The target, CRISPR type III-B/RAMP module-associated protein Cmr5 from the Terrabacteria group (possibly one domain of it): MKKALELVSSLEGENEEVKNIYGGLCHNFPILVRQSGLCQALAFSADKAKAKERPSKEEKARSKAHQLLLKHVGEILGVKNPLEAVQQTDAIGYMHQTRRVLSTWVYFKRFAASVLGVHTGGRDEG

The starting design, a 63-residue minibinder: SREELRAELREQKEAIVNAARNYPDPKVRERHRKAMGKAIEAFASILEDDELLDRFVAEFLAS

A model of the two together, with the target as the first chain:
């Protein structure tokens, strides 16, 4: 809980587009984890976080929002690169990682709404 | 708790399999299958063998 508030509060200085996209991602991420698994959900965000050759303003904001999501999942798991960590763990570790992410992410959703003032019920899957 | 963990393990395996079979982009399906194929096999083995499940539950709760 305390760490989630710290991490979400660190976005207060970001522009509104980044905050709004991040809020939508907070809503959709746990859905994707349950539907496709933690590894695929992280891989999706890793692909979206990559720099494009000539990104629009919106594409830059979306990339930043995904970078922040990956950073926050890394903080939850105590690792620098959460995608690499989940790909290299065994069955016990993967189940622990998934449980920890889903249970903790409830607080990220809550604080995105209350601290950033953004809608977390959006359908922003990208 | 044993049966709750078994159900959770089954749900996680099914989610991984769903991504490997049904994700729209075939390059993403292939990448996911390569990355998660061993995890799918491990989960399936644990779900099919009571001794492996008991060991998994014991190790999971101890960790």
């Amino acid at each position: 809980m305390k760490k989630a508030l710290e991490l979400v509060s660190s976005l207060e200085g970001e522009n509104e587009e980044v905050k709004n996209i991040y809020g939508g991602l907070c809503h959709n991420f746990p859905i994707l984890v349950r539907q496709s698994g933690l590894c695929q959900a992280l891989a999706f965000s890793a692909d979206k976080a990559k720099a494009k050759e000539r990104p629009s303003k919106e594409e830059k904001a979306r990339s930043k929002a995904h970078q922040l999501l990956l950073k926050h999942v890394g903080e939850i798991l105590g690792v620098k690169n959460p995608l690499e960590a989940v790909q290299q763990t065994d069955a016990i570790g993967y189940m622990h990682q998934t449980r920890r992410v889903l249970s903790t992410w409830v607080y990220f959703k809550r604080f995105a709404a209350s601290v950033l003032g953004v809608h977390t019920g959006g359908r922003d899957e990208g | 708790s044993r049966e709750e963990l078994r159900a959770e393990l089954r749900e996680q395996k099914e989610a991984i399999v769903n991504a490997a079979r049904n994700y729209p982009d075939p390059k993403v399906r292939e990448r996911h299958r390569k990355a998660m194929g061993k995890a799918i096999e491990a989960f399936a083995s644990i779900l099919e063998d009571d001794e492996l499940l008991d060991r998994f539950v014991a190790e999971f709760l101890a960790s």

The site lay mainly on two helical stretches of the target. One included Gln35, Ser36, Cys39, Gln40 and Asp47. The other presented a hydrophobic patch of Ala91, Ile92, Tyr94 and Met95, bordered by His96 and Arg99. The binder met this surface with three helices.

All structures and outcomes here came from prediction, and no affinity was measured. Each variant carried one swap in the binder and was compared with the parent sequence, meaning the best design up to that point.

## Variant 1: Phe56Tyr

Phe56, in the binder's third helix, rested against target Ala91, Ile92 and Met95. The predicted affinity with Phe56Tyr trailed that of the parent sequence. The variant could not be placed reliably on the target, but its added hydroxyl may have been costly to bury among nonpolar side chains.

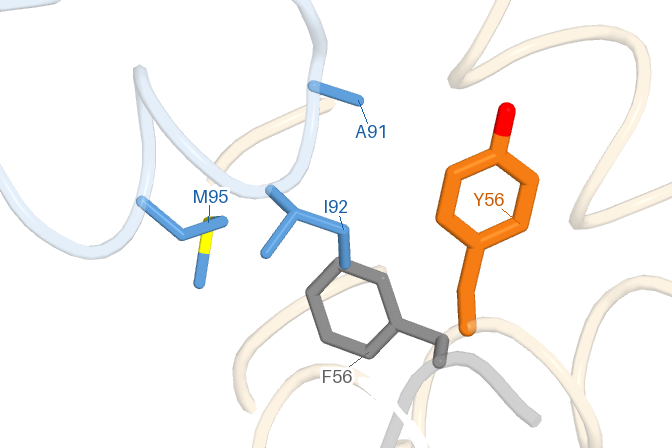
Phe56Tyr with target Ala91, Ile92 and Met95, showing the old side chain in gray, the new one in orange and target residues in blue. Here and below, any dashes link polar atoms that lie close in one sampled model; the text counts only contacts that most of the models share.

## Variant 2: Glu59Arg

Glu59, also in the third helix, touched target Ile92. Relative to the parent sequence, Glu59Arg was predicted to favor complex formation, and it was carried forward. Arginine made the same contact, so the gain may have come from reversing a negative charge in the neighborhood of target Asp90, although no salt bridge appeared.

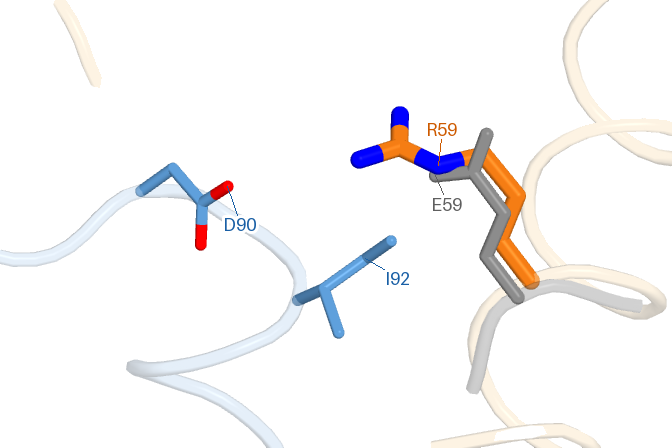
Glu59Arg with target Asp90 and Ile92.

## Variant 3: Ala19Ile

Ala19, in the first helix, sat against target Ser36 and Gln40. In the prediction, the Ala19Ile mutant looked like a large step backward. No dependable binding arrangement emerged. A branched side chain probably did not fit a space that had held only a methyl group.

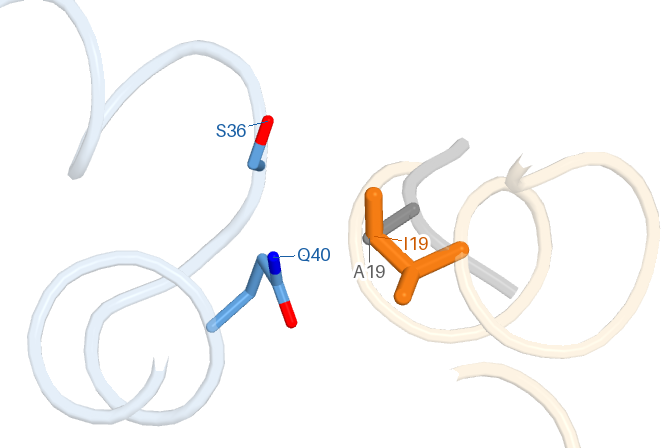
Ala19Ile with target Ser36 and Gln40.

## Variant 4: Gln12Pro

Gln12 lay midway along the first helix, against target Met95 and Thr98. With Gln12Pro applied, predicted binding was greatly reduced, and the binder's placement became uncertain. Proline lacks the amide hydrogen needed for helical hydrogen bonding, so it likely distorted this helix.

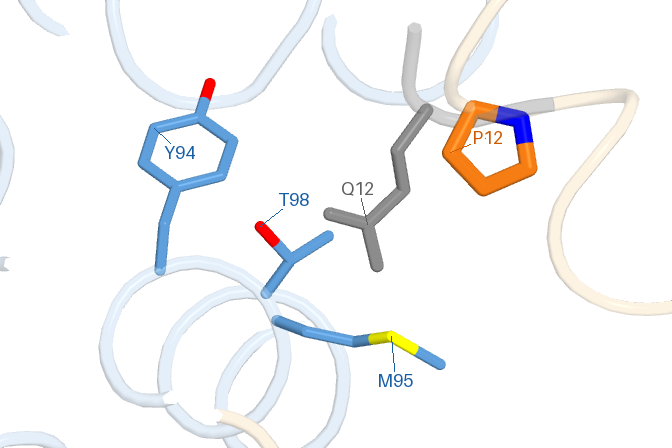
Gln12Pro laid onto the parent's pose, with target Tyr94, Met95 and Thr98.

## Variant 5: Ala19Ser

Ala19Ser added a hydroxyl to the methyl group facing target Ser36 and Gln40. Its effect was to reduce predicted binding sharply. Serine kept both neighbors, and binder His32 and Ala39 gained contacts with target Gln40 and Asp90, respectively. However, binder Leu5 and Gln12 left target Met95, and binder Ile16 left target Tyr94. Taken with the isoleucine result, this suggested that even a little extra bulk here, polar or not, disturbed the seating of the helix.

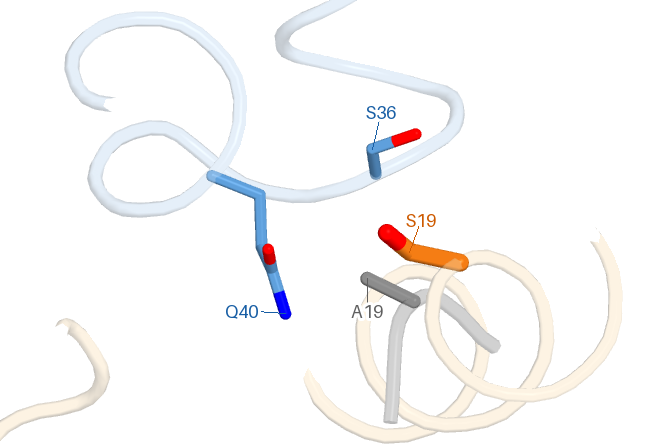
Ala19Ser with target Ser36 and Gln40.

## Variant 6: His32Gln

His32, in the second helix, only grazed target Ser36 and Gln40. The computed affinity with His32Gln fell far below that of the parent sequence. Glutamine settled against target Gln40, so the contacts did not explain the loss.

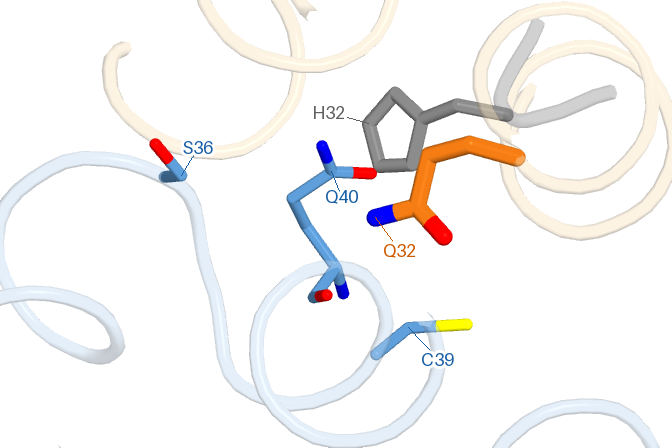
His32Gln with target Ser36, Cys39 and Gln40.

## Variant 7: Leu9Ile

Leu9, in the first helix, leaned on target Met95. Relative to the parent sequence, Leu9Ile seemed to favor the modelled complex, and it was kept. Isoleucine retained the contact, and binder Phe43 now reached the same methionine. Moving the side chain's branch point may have tightened the hydrophobic packing there.

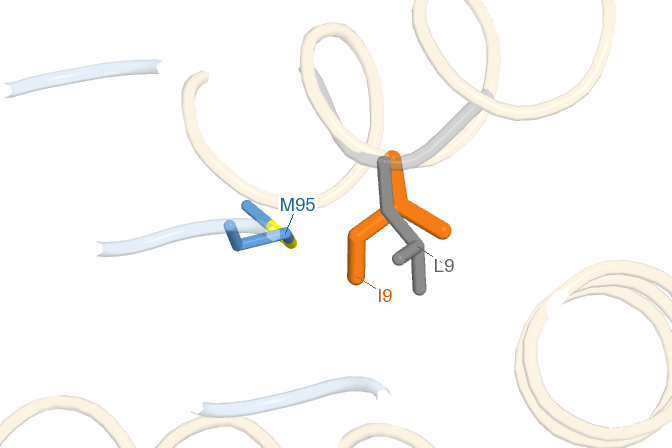
Leu9Ile with target Met95.

## Variant 8: Arg31Leu

Arg31, in the second helix, formed a salt bridge with target Asp47. The Arg31Leu mutant looked like a major setback for predicted binding. Leucine touched target Ala43 instead, binder Val28 met target Ala43 and Asp47, and binder Asp25 came close to that same aspartate. Removing the positive charge plausibly left the two acidic groups repelling each other.

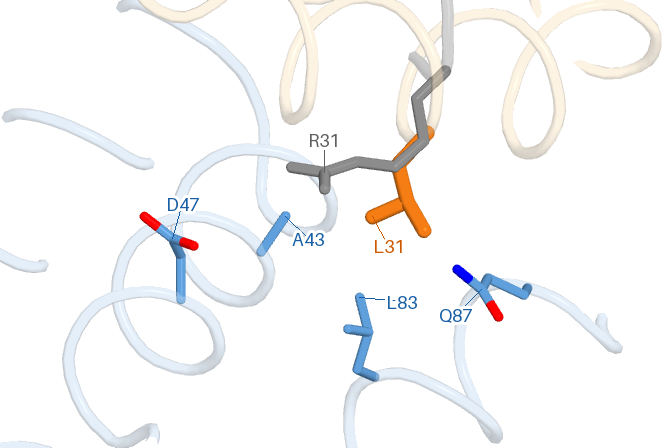
Arg31Leu with target Ala43, Asp47, Leu83 and Gln87.

## Variant 9: Glu8Pro

Glu8, in the first helix, lay against target Met95 and Arg99 and formed a salt bridge with the latter. With Glu8Pro applied, binding was expected to be much weaker. Proline only brushed the methionine and lost the arginine, while binder Phe43 came off target Tyr94. A new salt bridge from binder Arg59 to target Asp90 did not compensate. Both the lost charge pair and helix strain probably contributed.

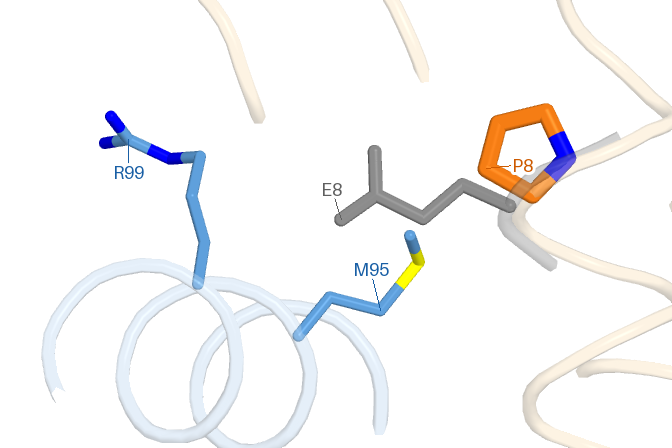
Glu8Pro with target Met95 and Arg99.

## Variant 10: Ala35Glu

Ala35, in the second helix, touched target Gln87. What Ala35Glu did was lower predicted binding. Glutamate kept the contact and added a hydrogen bond to that glutamine, but packing was lost between binder Glu8 and target Arg99, and between binder Phe43 and target Met95. Accommodating the longer side chain may have cost more than the hydrogen bond returned.

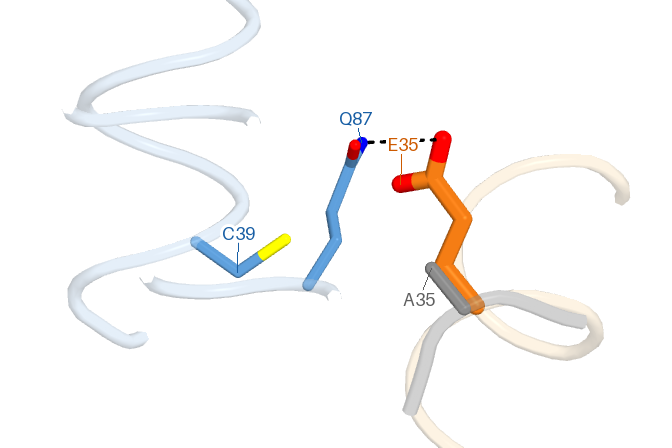
Ala35Glu with target Cys39 and Gln87.

## Variant 11: Arg31Lys

Arg31Lys replaced the binder's salt-bridge partner for target Asp47 with another basic residue. The predicted affinity roughly equaled that of the parent sequence, which stayed unchanged. Lysine made no persistent target contact. Set beside the leucine result, this suggested that a positive charge in the area mattered more than the salt bridge itself.

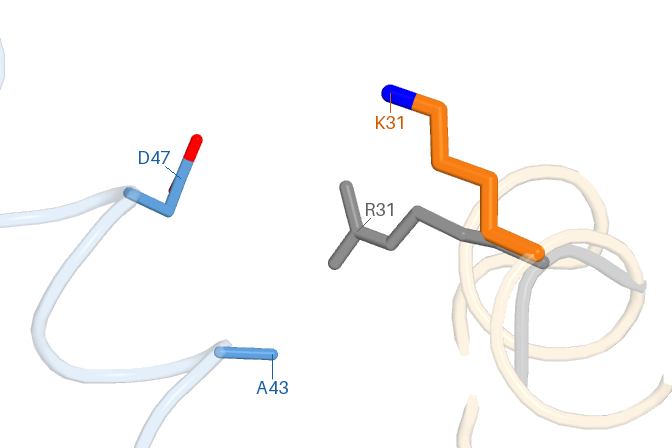
Arg31Lys with target Ala43 and Asp47.

## Variant 12: Ala15Gln

Ala15, in the first helix, nestled against target Gln35 and Ser36. Relative to the parent sequence, Ala15Gln was predicted to disfavor complex formation strongly. Glutamine kept those neighbors, reached target Gly37 and hydrogen-bonded to the backbone of target Arg34. Meanwhile, binder Gln12 lost target Thr98, and binder Asn18 lost its hydrogen bond to the backbone of target Gln35. The larger residue likely wedged the helix out of position.

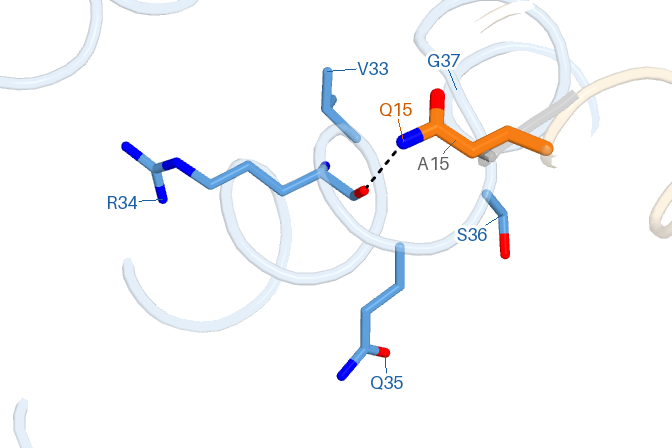
Ala15Gln with target Val33, Arg34, Gln35, Ser36 and Gly37.

## Variant 13: Ile16Leu

Ile16, in the first helix, contacted target Tyr94. The Ile16Leu mutant looked like an improvement in predicted binding and became the parent sequence. Leucine stayed on the tyrosine, while binder Phe43 gave up its contact with target Met95. The contacts offered no clear explanation, though leucine's greater preference for helices may have helped.

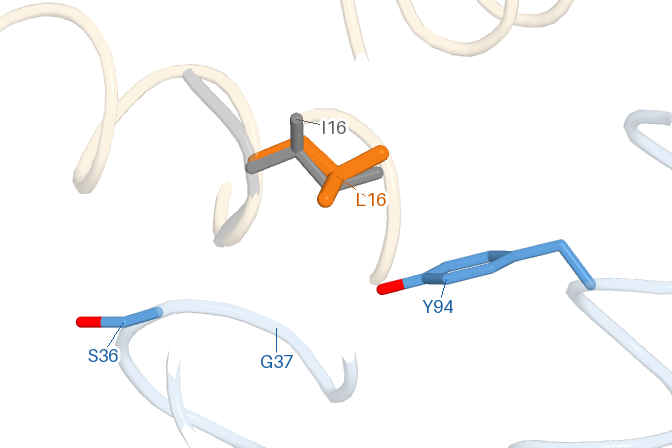
Ile16Leu with target Ser36, Gly37 and Tyr94.

## Variant 14: Asp50Glu

Asp50, in the third helix, had no lasting contact with the target. With Asp50Glu applied, predicted binding was about maintained, and the swap was not adopted. Glutamate also stayed clear of the target, where a change that preserved charge presumably mattered little.

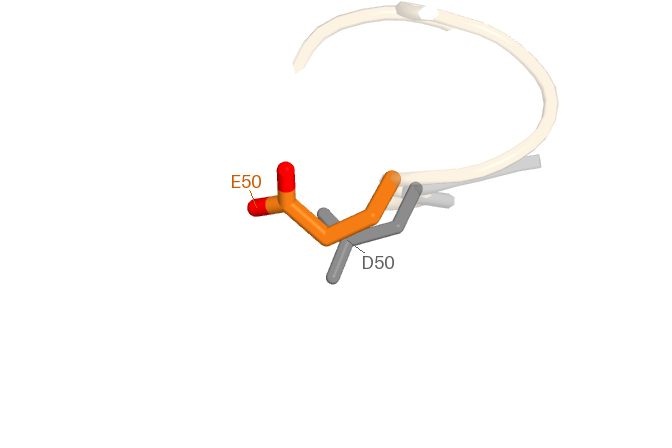
Asp50Glu, with no target residue near enough to draw.

## Variant 15: Phe43Val

Phe43, in the second helix, covered target Ala91 and Tyr94. Phe43Val cut predicted binding severely. Of the two, valine reached only the alanine. Binder His32 gained a contact with target Gln40, but binder Glu8, Asn18 and Tyr23 lost their links to target Met95, Gln35 and Gln40, respectively. The large ring seemed to help position the binder across the whole site.

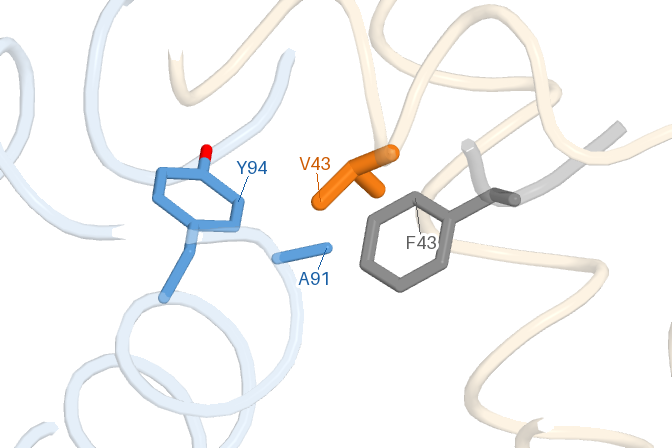
Phe43Val with target Ala91 and Tyr94.

## Variant 16: Lys13Tyr

Lys13, in the first helix, did not engage the target consistently. The predicted affinity conferred by Lys13Tyr exceeded that of the parent sequence, and the swap was retained. Tyrosine made no stable target contact either, so the interface did not explain the gain. An effect on the binder's own fold was one possibility.

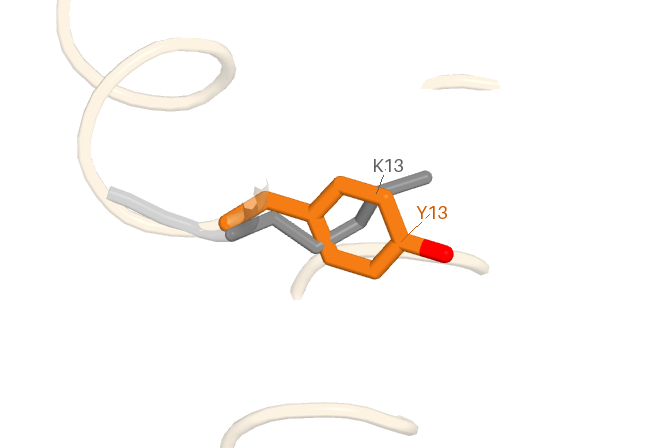
Lys13Tyr, with no target residue near enough to draw.

## Variant 17: Ser63Tyr

Ser63, at the binder's C-terminus, hydrogen-bonded to target His96. Relative to the parent sequence, Ser63Tyr left predicted complex formation essentially unaffected, so serine stayed. Tyrosine lost the hydrogen bond but lay against target Ile92, Gly93 and His96, apparently an even trade.

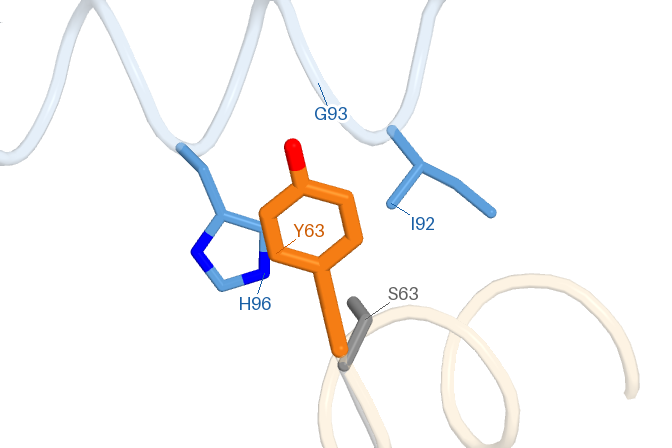
Ser63Tyr with target Ile92, Gly93 and His96.

## Variant 18: Leu16Lys

Leu16, in the first helix, rested on target Tyr94. In the model, the Leu16Lys mutant looked like a large step backward. Lysine contacted target Ser36 instead, and the binder shifted, bringing its Tyr13 onto target Tyr94. Binder Glu8 and Gln12 lost their packing against target Arg99 and Thr98, respectively, and binder Asn18 lost its hydrogen bond to target Gln35. The cost of burying a charge probably drove the rearrangement.

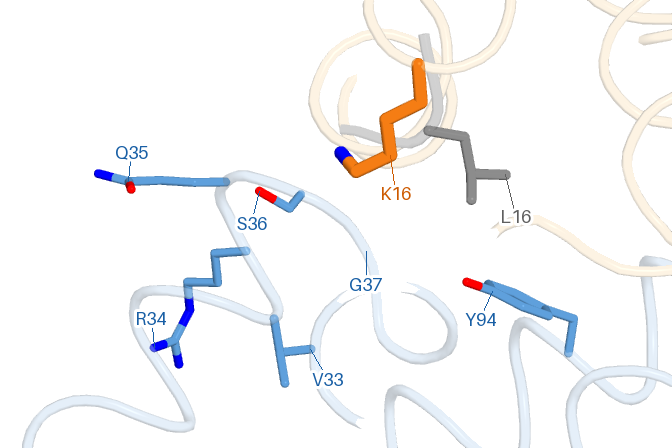
Leu16Lys with target Val33, Arg34, Gln35, Ser36, Gly37 and Tyr94.

## The resulting design and what the target favored

The best design carried Leu9Ile/Lys13Tyr/Ile16Leu/Glu59Arg. It was predicted to bind far better than the starting design, and its interface was modelled with confidence.

Its sequence: SREELRAEIREQYEALVNAARNYPDPKVRERHRKAMGKAIEAFASILEDDELLDRFVARFLAS

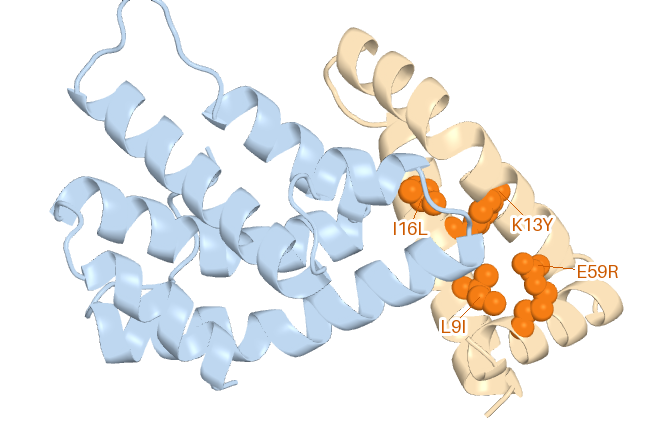
The final complex, with the target in pale blue, the binder in pale orange and side chains that differ from the start as orange spheres.

The predictions favored a hydrophobic cover over target Ala91, Ile92, Tyr94 and Met95. On the binder, this meant isoleucine at 9, leucine at 16 and phenylalanine at 43 and 56, joined by Phe60, which was never varied. Opposite target Ser36, they favored alanine at binder positions 15 and 19, probably because it let the first helix approach closely.

Around that core, the preferred binder had Glu8 paired with target Arg99, arginine or lysine at 31 near target Asp47, and arginine rather than glutamate at 59. It also kept Gln12, His32 and Ala35 and carried tyrosine at 13, although contacts did not account for the preferences at 13 and 32. Binder positions 50 and 63 each tolerated the one alternative tried.

The predictions argued against proline in the first helix, larger side chains at 15 or 19, a charge at 16, a hydrophobic replacement at 31, glutamate at 35, a small residue at 43 and a hydroxyl at 56. Several disfavored variants gained a hydrogen bond while losing contacts elsewhere, so the predictions rewarded preserving the overall fit above adding a local interaction.